A nanobody against a haloarchaeal PepSY domain protein

A single tyrosine, the only one in its chain, sits in a loop of the PepSY domain-containing protein from Halovivax. Beside it lie an alanine-rich turn and the acidic end of the chain, and together they form the site considered here. All structures and binding outcomes below come from computer prediction, and none from an experiment.

Target sequence: MTTTKSRVPTQGVPSVDAATRHAADALESAGYEAIDVSLPHRTRSTWIVPATTAAGRVRVHIDPRSGATRIVDLDE

Starting nanobody: QVQLQESGGGLVQPGGSLRLSCAASGRILSRSAMSWFRQAPGKEREFVATARWSTGRTFYADSVQGRFTVSRDNAKNTVYLQMNSLKPEDTAVYYCAIFQFEDIDNPKKYWGQGTQVTVSS

Predicted complex (target, then binder):
């Protein structure tokens, strides 16, 4: 059973610039301060967006279809 | 919850030094960051420095790098900010903050009441 999956037709997180903004918004909404987002990196299924904050270094994982985010603490 | 009290502020001449302290009361999680922010009149609050509670890793704003040193004493639940080579533009109310990561997606933030630092001739 093999299916070729087309790109998601809805407005997800389609670009580096979109991933940058999305990660910054997610961190700000979560309550992080002094956010400085670094260059996003795309895997097959996920945007990986490193950032520094007043609380230390984090990585934001973004589902490019849904925009769902998960924050990973890099200093623990 | 956590309460924070800053101390050590005052009036100092340009080029002088001050040491701020921030004592925390209450439960501090091992995965926490203790930070200094400052706010000058008419300006937005800005980040100054952070120490991670368990690892001791530190982070500084560019404007203070090389002049300020943050440190912590875990046994006393206290973080310090050593401020050297002070300039008039360092004049501000300095706030201590703690970020607690019970939930990394929604860290709890606690703020102190602030201590005034004035750098003037």
């Amino acid at each position: 059973m093999t299916t070729t999956k087309s790109r998601v037709p809805t407005q997800g997180v389609p670009s580096v610039d979109a991933a940058t903004r999305h990660a910054a918004d997610a961190l700000e909404s979560a309550g992080y301060e002094a956010i400085d987002v670094s260059l996003p990196h795309r895997t097959r299924s996920t945007w990986i967006v490193p950032a520094t904050t007043a609380a230390g270094r984090v990585r934001v994982h973004i589902d490019p279809r849904s925009g769902a985010t998960r924050i990973v603490d890099l200093d623990e | 919850q956590v309460q924070l009290q800053e101390s050590g502020g005052g009036l100092v001449q340009p080029g002088g030094s001050l040491r701020l302290s921030c004592a925390a009361s209450g439960r501090i999680l091992s995965r926490s960051a203790m930070s200094w922010f400052r706010q000058a009149p008419g300006k937005e609050r800005e980040f100054v420095a952070t120490a991670r509670w368990s690892t001791g890793r530190t982070f500084y704003a560019d404007s203070v790098q090389g002049r300020f040193t943050v440190s912590r004493d875990n046994a006393k639940n206290t973080v310090y900010l050593q401020m050297n080579s002070l300039k008039p533009e360092d004049t501000a109310v300095y706030y201590c903050a703690i970020f607690q990561f019970e939930d990394i997606d929604n860290p709890k933030k606690y703020w102190g009441q602030g201590t005034q630092v004035t750098v003037s001739s």

Residues are numbered sequentially along each chain, not by an antibody scheme. In the starting model, the binder's CDR3 lies against the target loop G31 to E33 and the strand around I71. Framework residues F37 and F47 help surround the target's A54, while CDR1 and CDR2 face its tail of D73, D75 and E76. Each mutant is compared with the reference, the best design so far, and all swaps are in the binder.

The first mutant, R52S in CDR2, has weaker predicted binding. The arginine forms salt bridges with the target's D73 and E76, lies against D75 and hydrogen bonds to the backbone of A55. Serine only grazes E76, and is probably too short to fill the space.

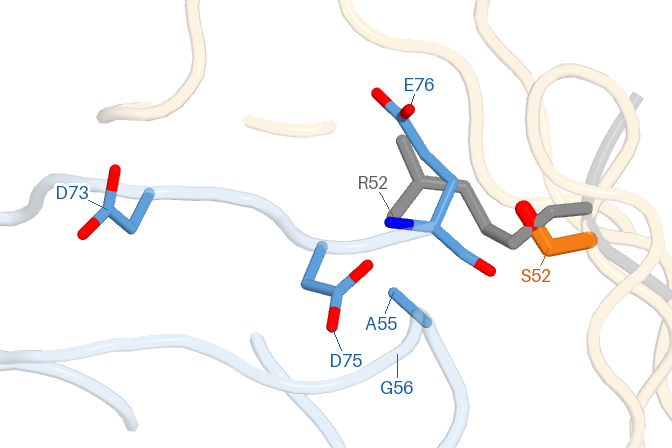
R52S near the target's A55, D73, D75 and E76, with the old side chain gray, the new one orange and target residues blue. These views use one predicted model apiece and draw its polar contacts as dashes; the text counts only contacts that most of the models share.

S54Q, also in CDR2, leaves predicted binding about the same. The serine's hydrogen bond to the target's E76 disappears and glutamine finds no lasting partner, so this bond seems to contribute little.

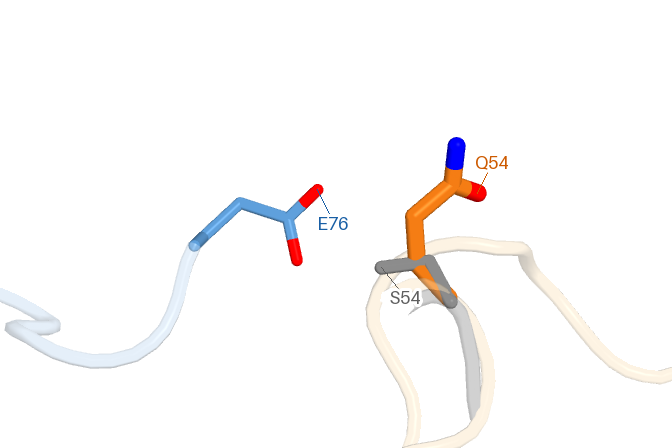
S54Q beside the target's E76.

With K109A in CDR3, predicted binding is weaker. Lysine pairs with the target's E33 and both touches G31 and hydrogen bonds to its backbone. Alanine has neither the reach nor the charge for these contacts, which likely explains the loss.

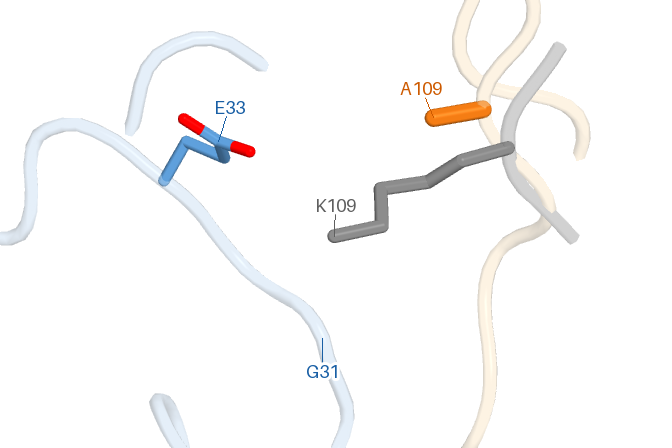
K109A with the target's G31 and E33.

R52L makes little difference to predicted binding. Leucine gives up the arginine's salt bridges and hydrogen bond but still rests on the target's D75, and the binder's R57 gains contact with the target's own R57. Since serine fares worse, bulk at position 52 may matter more than charge.

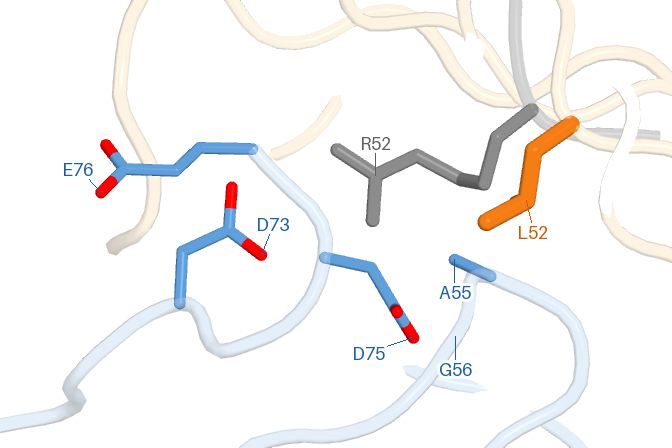
R52L with the target's A55, D73, D75 and E76.

Combining R57Y, F101N and K109T weakens predicted binding. Tyrosine lies against the target's R57 and D75 but cannot keep the salt bridge to D75. Asparagine loses the phenylalanine's contact with target Y32 and only brushes A55, while threonine lets go of G31 and E33. The loss of K109 is a plausible cause, though no single swap can be blamed.

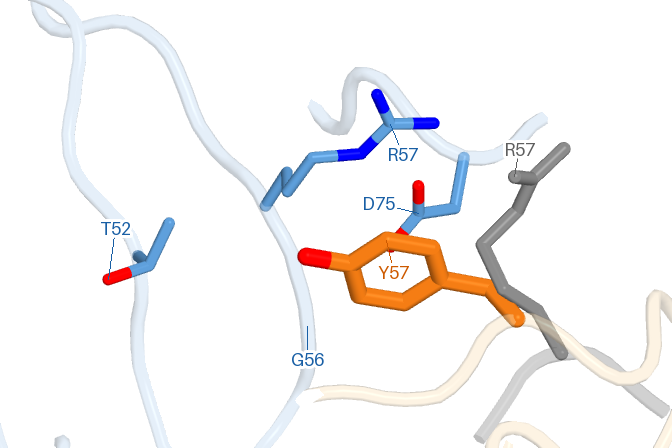
R57Y with the target's T52, G56, R57 and D75.

For P107A in CDR3, predicted binding is essentially unchanged. Proline rests on the target's Y32, whereas alanine touches G31 and makes a main-chain hydrogen bond with A30. One set of contacts apparently substitutes for the other.

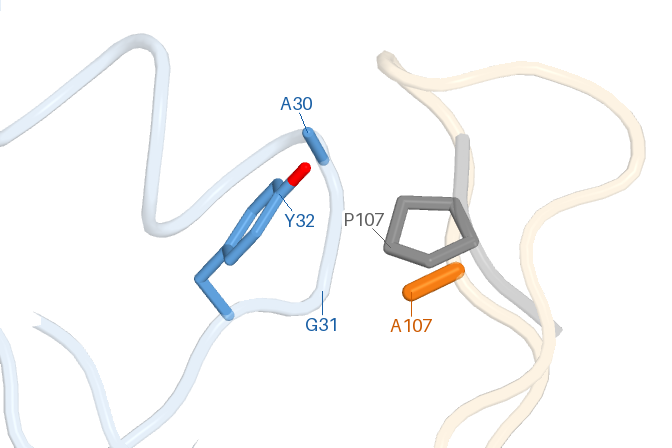
P107A with the target's A30, G31 and Y32.

The mutant carrying A33F, S35V and R52Y has much weaker predicted binding, and no reliable complex emerges. In the reference, A33 and S35 of CDR1 meet the target's A55 and A54. A phenyl ring may crowd this turn, valine cannot make the serine's hydrogen bond, and tyrosine removes the charge at 52. Their separate effects are unknown.

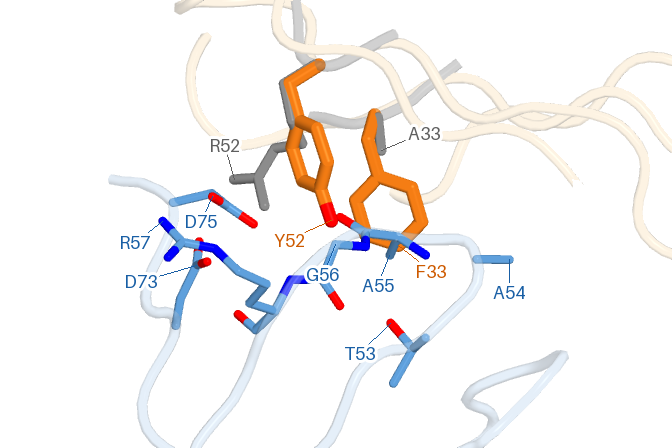
R52Y and A33F laid onto the earlier design's pose, near the target's A54, A55, D73 and D75.

F59L in CDR2 strengthens predicted binding. Phenylalanine lies on the target's G56 and D75, while leucine settles against T52 and R57, and the binder's T58 gains a backbone hydrogen bond to target R57. The smaller side chain may let CDR2 sit closer to this strand, outweighing a lost salt bridge between binder R45 and target E33. This mutant becomes the reference.

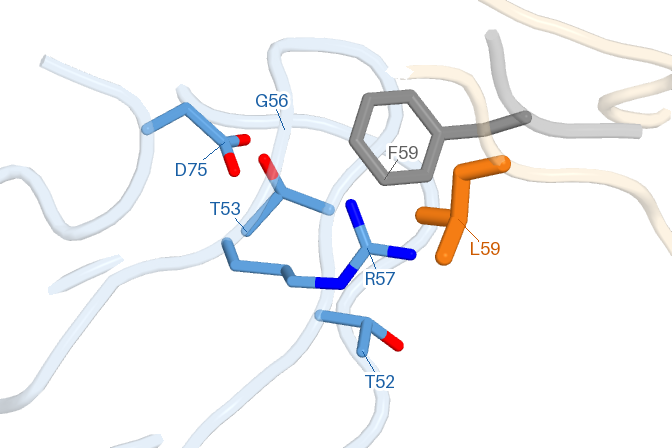
F59L with the target's T52, G56, R57 and D75.

Predicted binding is much weaker with R57E. Glutamate makes a salt bridge with the target's R57, but the arginine's bridge to D75 is gone, and the binder's R52 and S54 both lose hold of E76. A negative charge beside the acidic tail probably costs more than the new pairing returns.

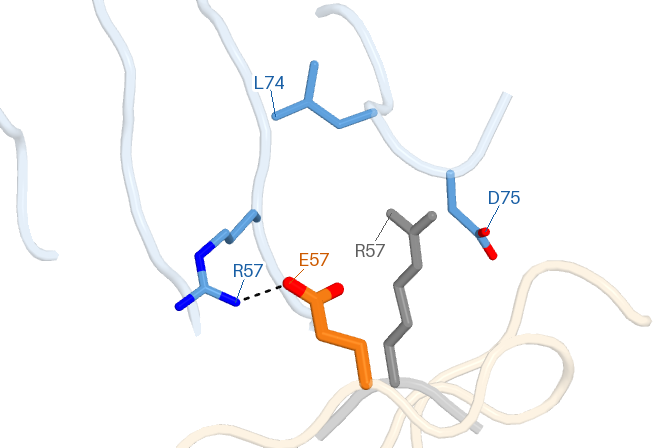
R57E with the target's R57, L74 and D75.

I104F in CDR3 leaves predicted binding roughly level. Isoleucine touches the target's I71 and D73 and hydrogen bonds through its backbone to Y32, whereas phenylalanine makes no persistent contact. The loop seems to compensate, as the binder's D105 takes over the bond to Y32 and N106 meets target A30.

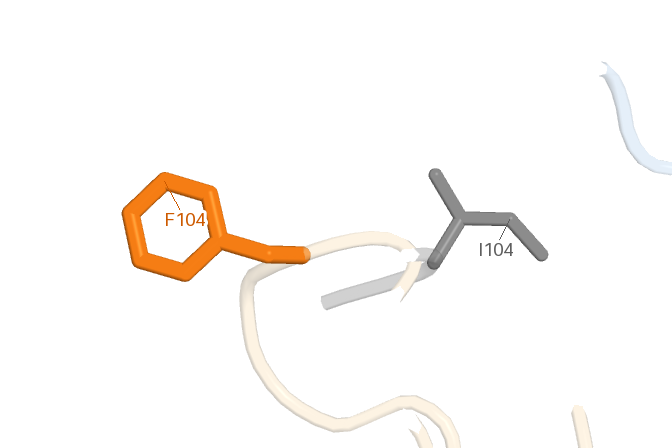
I104F, with the old binder laid onto the new pose and no target residue near enough to draw.

L59V gives weaker predicted binding. Valine loses the leucine's contacts with the target's T52 and R57, and the backbone bond from binder T58 goes too. One carbon shorter and branched nearer the main chain, valine appears unable to reach the strand.

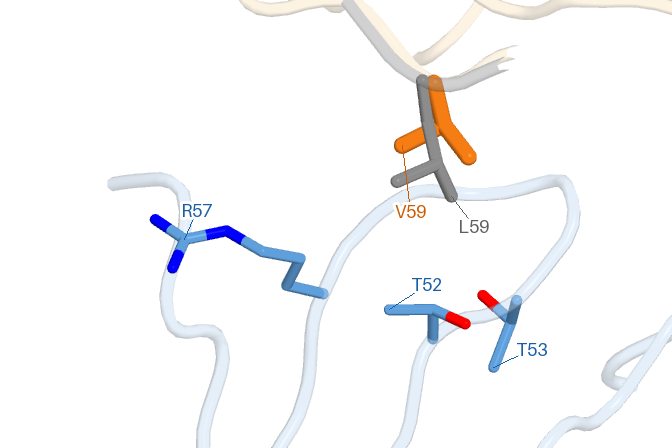
L59V with the target's T52, T53 and R57.

Together, R52K, R57H and K109Y make predicted binding much weaker. Lysine keeps most of the arginine's contacts, though not its salt bridge to the target's D75. Histidine and tyrosine still touch D75 and E33, respectively, but without salt bridges, and the binder's R31 loses D73 and E76. The combined loss of charge pairing is a reasonable explanation.

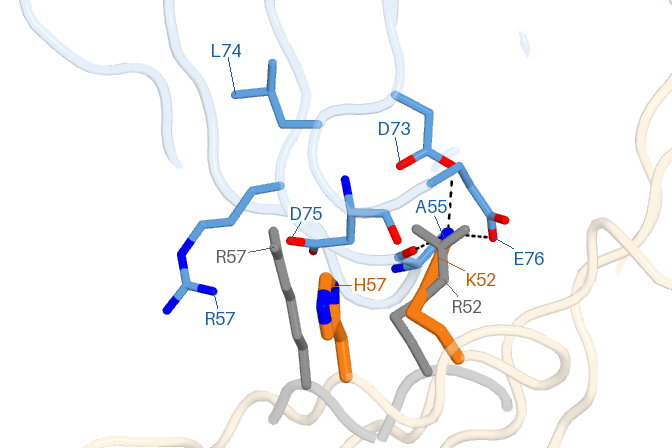
R52K and R57H with the target's A55, R57, D73, D75 and E76.

With R31N, S35Q and F99Y, predicted binding is again much weaker, and the model cannot place the binder with confidence. Asparagine removes the charge that pairs with the target's D73. Glutamine adds length beside A54, and tyrosine adds a hydroxyl to the ring covering E33, A54 and A55. Any of these could be responsible.

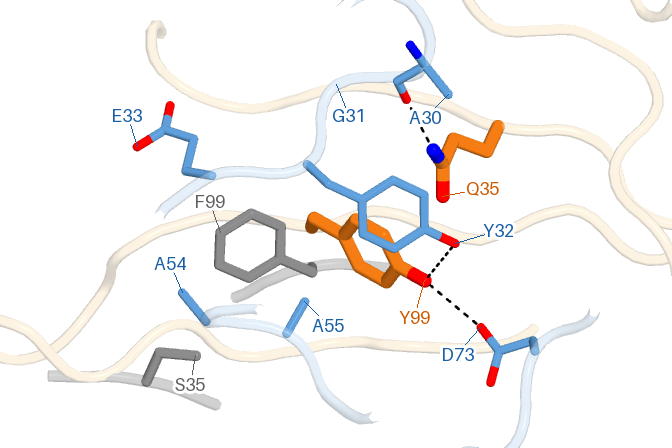
F99Y and S35Q with the target's Y32, E33, A54 and A55.

The CDR3 swaps F99W, I104L and D105H together give stronger predicted binding. Tryptophan keeps the phenylalanine's contacts with the target's E33, A54 and A55 and extends to Y32. Leucine retains the isoleucine's contacts and adds V72. Where aspartate hardly meets the target, histidine lies on R70 and I71 and hydrogen bonds to the I71 backbone. The broader coverage seems to outweigh lost hydrogen bonds from the binder's S35 and K109, although the credit cannot be divided. All three swaps enter the reference.

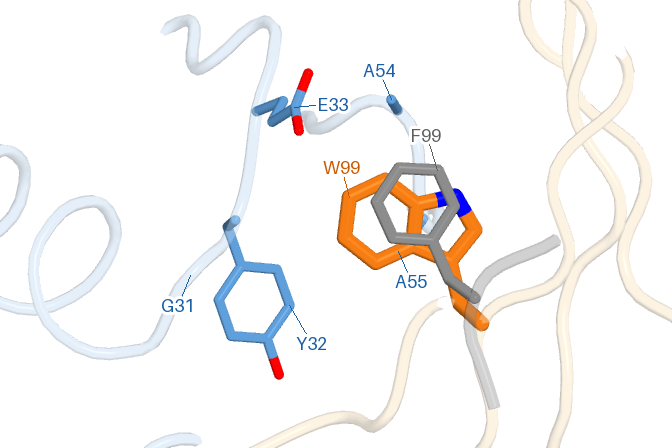
F99W with the target's Y32, E33, A54 and A55.

T55S in CDR2 has no clear effect on predicted binding. Threonine only skims the target's D75 and E76. Serine gains a hydrogen bond to the D75 backbone while the binder's S54 loses its bond to E76, in what looks like an even trade.

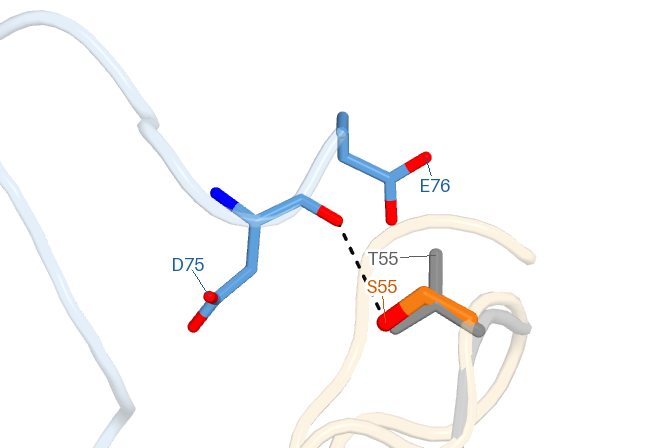
T55S with the target's D75 and E76.

A33G, T50A and L59A in combination leave predicted binding much weaker, with no dependable binding position. Each trims a side chain that touches the target: A33 at A55, T50 at A54, where it also hydrogen bonds to the backbone, and L59 at T52, G56 and R57. Too little may remain to grip the turn.

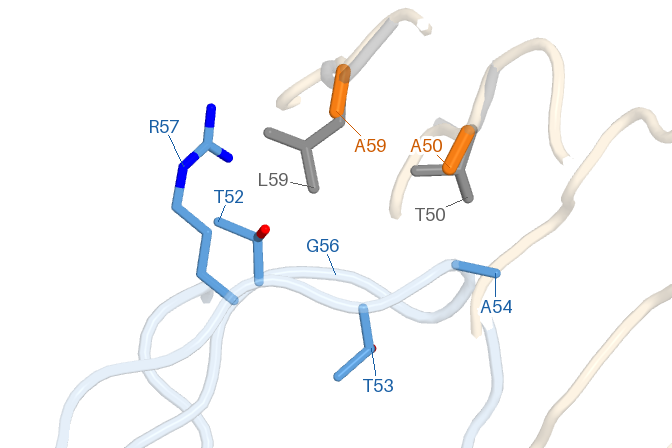
L59A and T50A laid onto the earlier design's pose, near the target's T52, A54, G56 and R57.

The mutant with T55L, L104I and P107N also has much weaker predicted binding and no trustworthy docked structure. In the reference, T55 lies at the edge of the acidic tail, L104 covers the target's I71 to D73, and P107 rests on Y32. Isoleucine serves at 104 in earlier designs, and positions 55 and 107 each tolerate another swap, so the contacts do not readily explain this result.

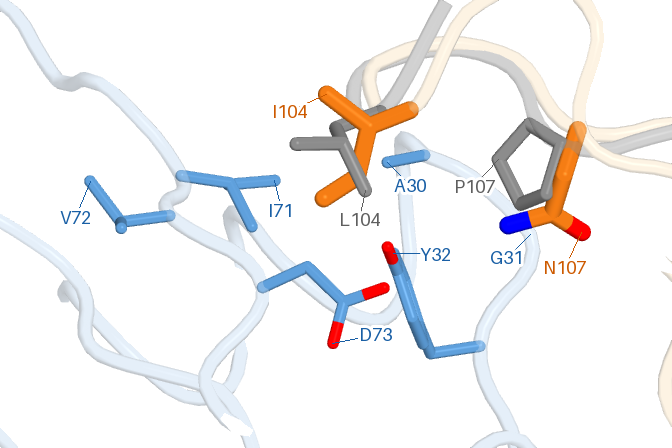
L104I and P107N with the target's A30, Y32, I71, V72 and D73.

Predicted binding is stronger with F101L in CDR3. Phenylalanine touches the target's Y32 and A55, and leucine keeps only A55, so the contacts alone do not account for the gain. Perhaps a smaller hydrophobic group fits better now that the binder's W99 also reaches Y32. This swap is carried forward.

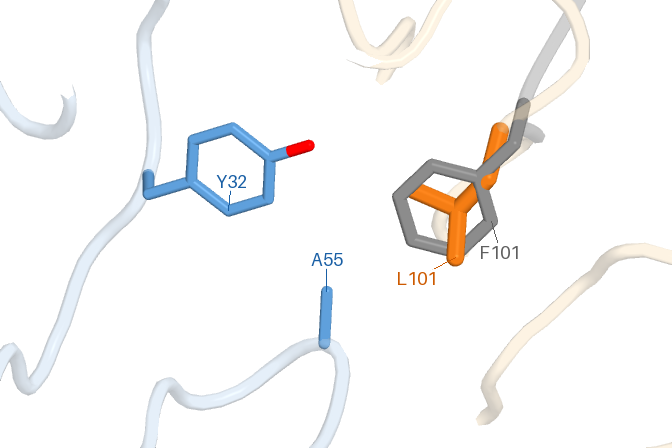
F101L with the target's Y32 and A55.

S30K in CDR1 leaves predicted binding about where it is. Like serine, lysine only grazes the target's E76, and the binder's S54 loses its bond to that residue. Positive charge seems to add little when it finds no partner.

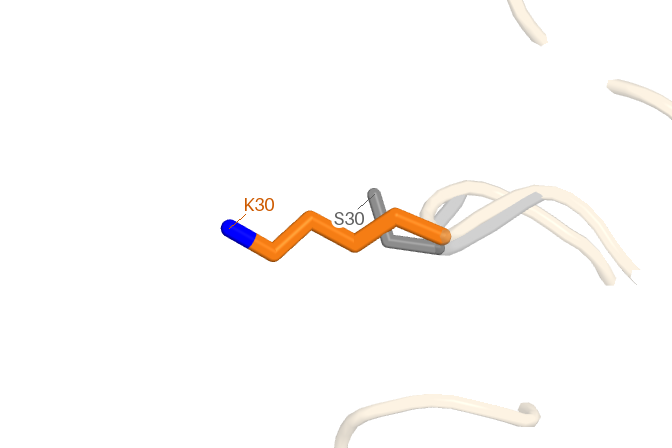
S30K, with no target residue near enough to draw.

The best design carries F59L, F99W, F101L, I104L and D105H. Its predicted binding is much stronger than that of the starting nanobody, and its interface is modelled with confidence.

Final nanobody: QVQLQESGGGLVQPGGSLRLSCAASGRILSRSAMSWFRQAPGKEREFVATARWSTGRTLYADSVQGRFTVSRDNAKNTVYLQMNSLKPEDTAVYYCAIWQLEDLHNPKKYWGQGTQVTVSS

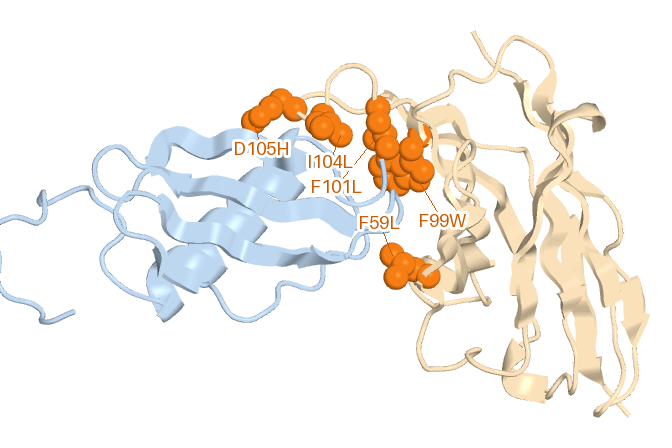
The final complex, with the target pale blue, the binder pale orange and side chains that differ from the start as orange spheres.

The predictions favor a binder that closely surrounds the target's A54 and A55 turn, using small A33 and T50 alongside aromatic F37, F47 and W99. Leucine is preferred to phenylalanine at 101, and to both phenylalanine and valine at 59, where it meets the target's T52 and R57. Along the target strand from R70 to D73, the favored pair is L104 and H105, though their benefit is seen only together with W99.

Around this core, the predictions favor positive binder residues that reach acidic partners: K109 for the target's E33, R57 for D75 and, less certainly, R31 for D73. Position 52 appears to need a sizeable side chain, either arginine or leucine, while 30, 54, 55 and 107 each accept a single swap with little effect. The changes to avoid are a negative charge at binder position 57, short side chains at 52, 59 or 109, and reshaping several residues around the alanine turn at once.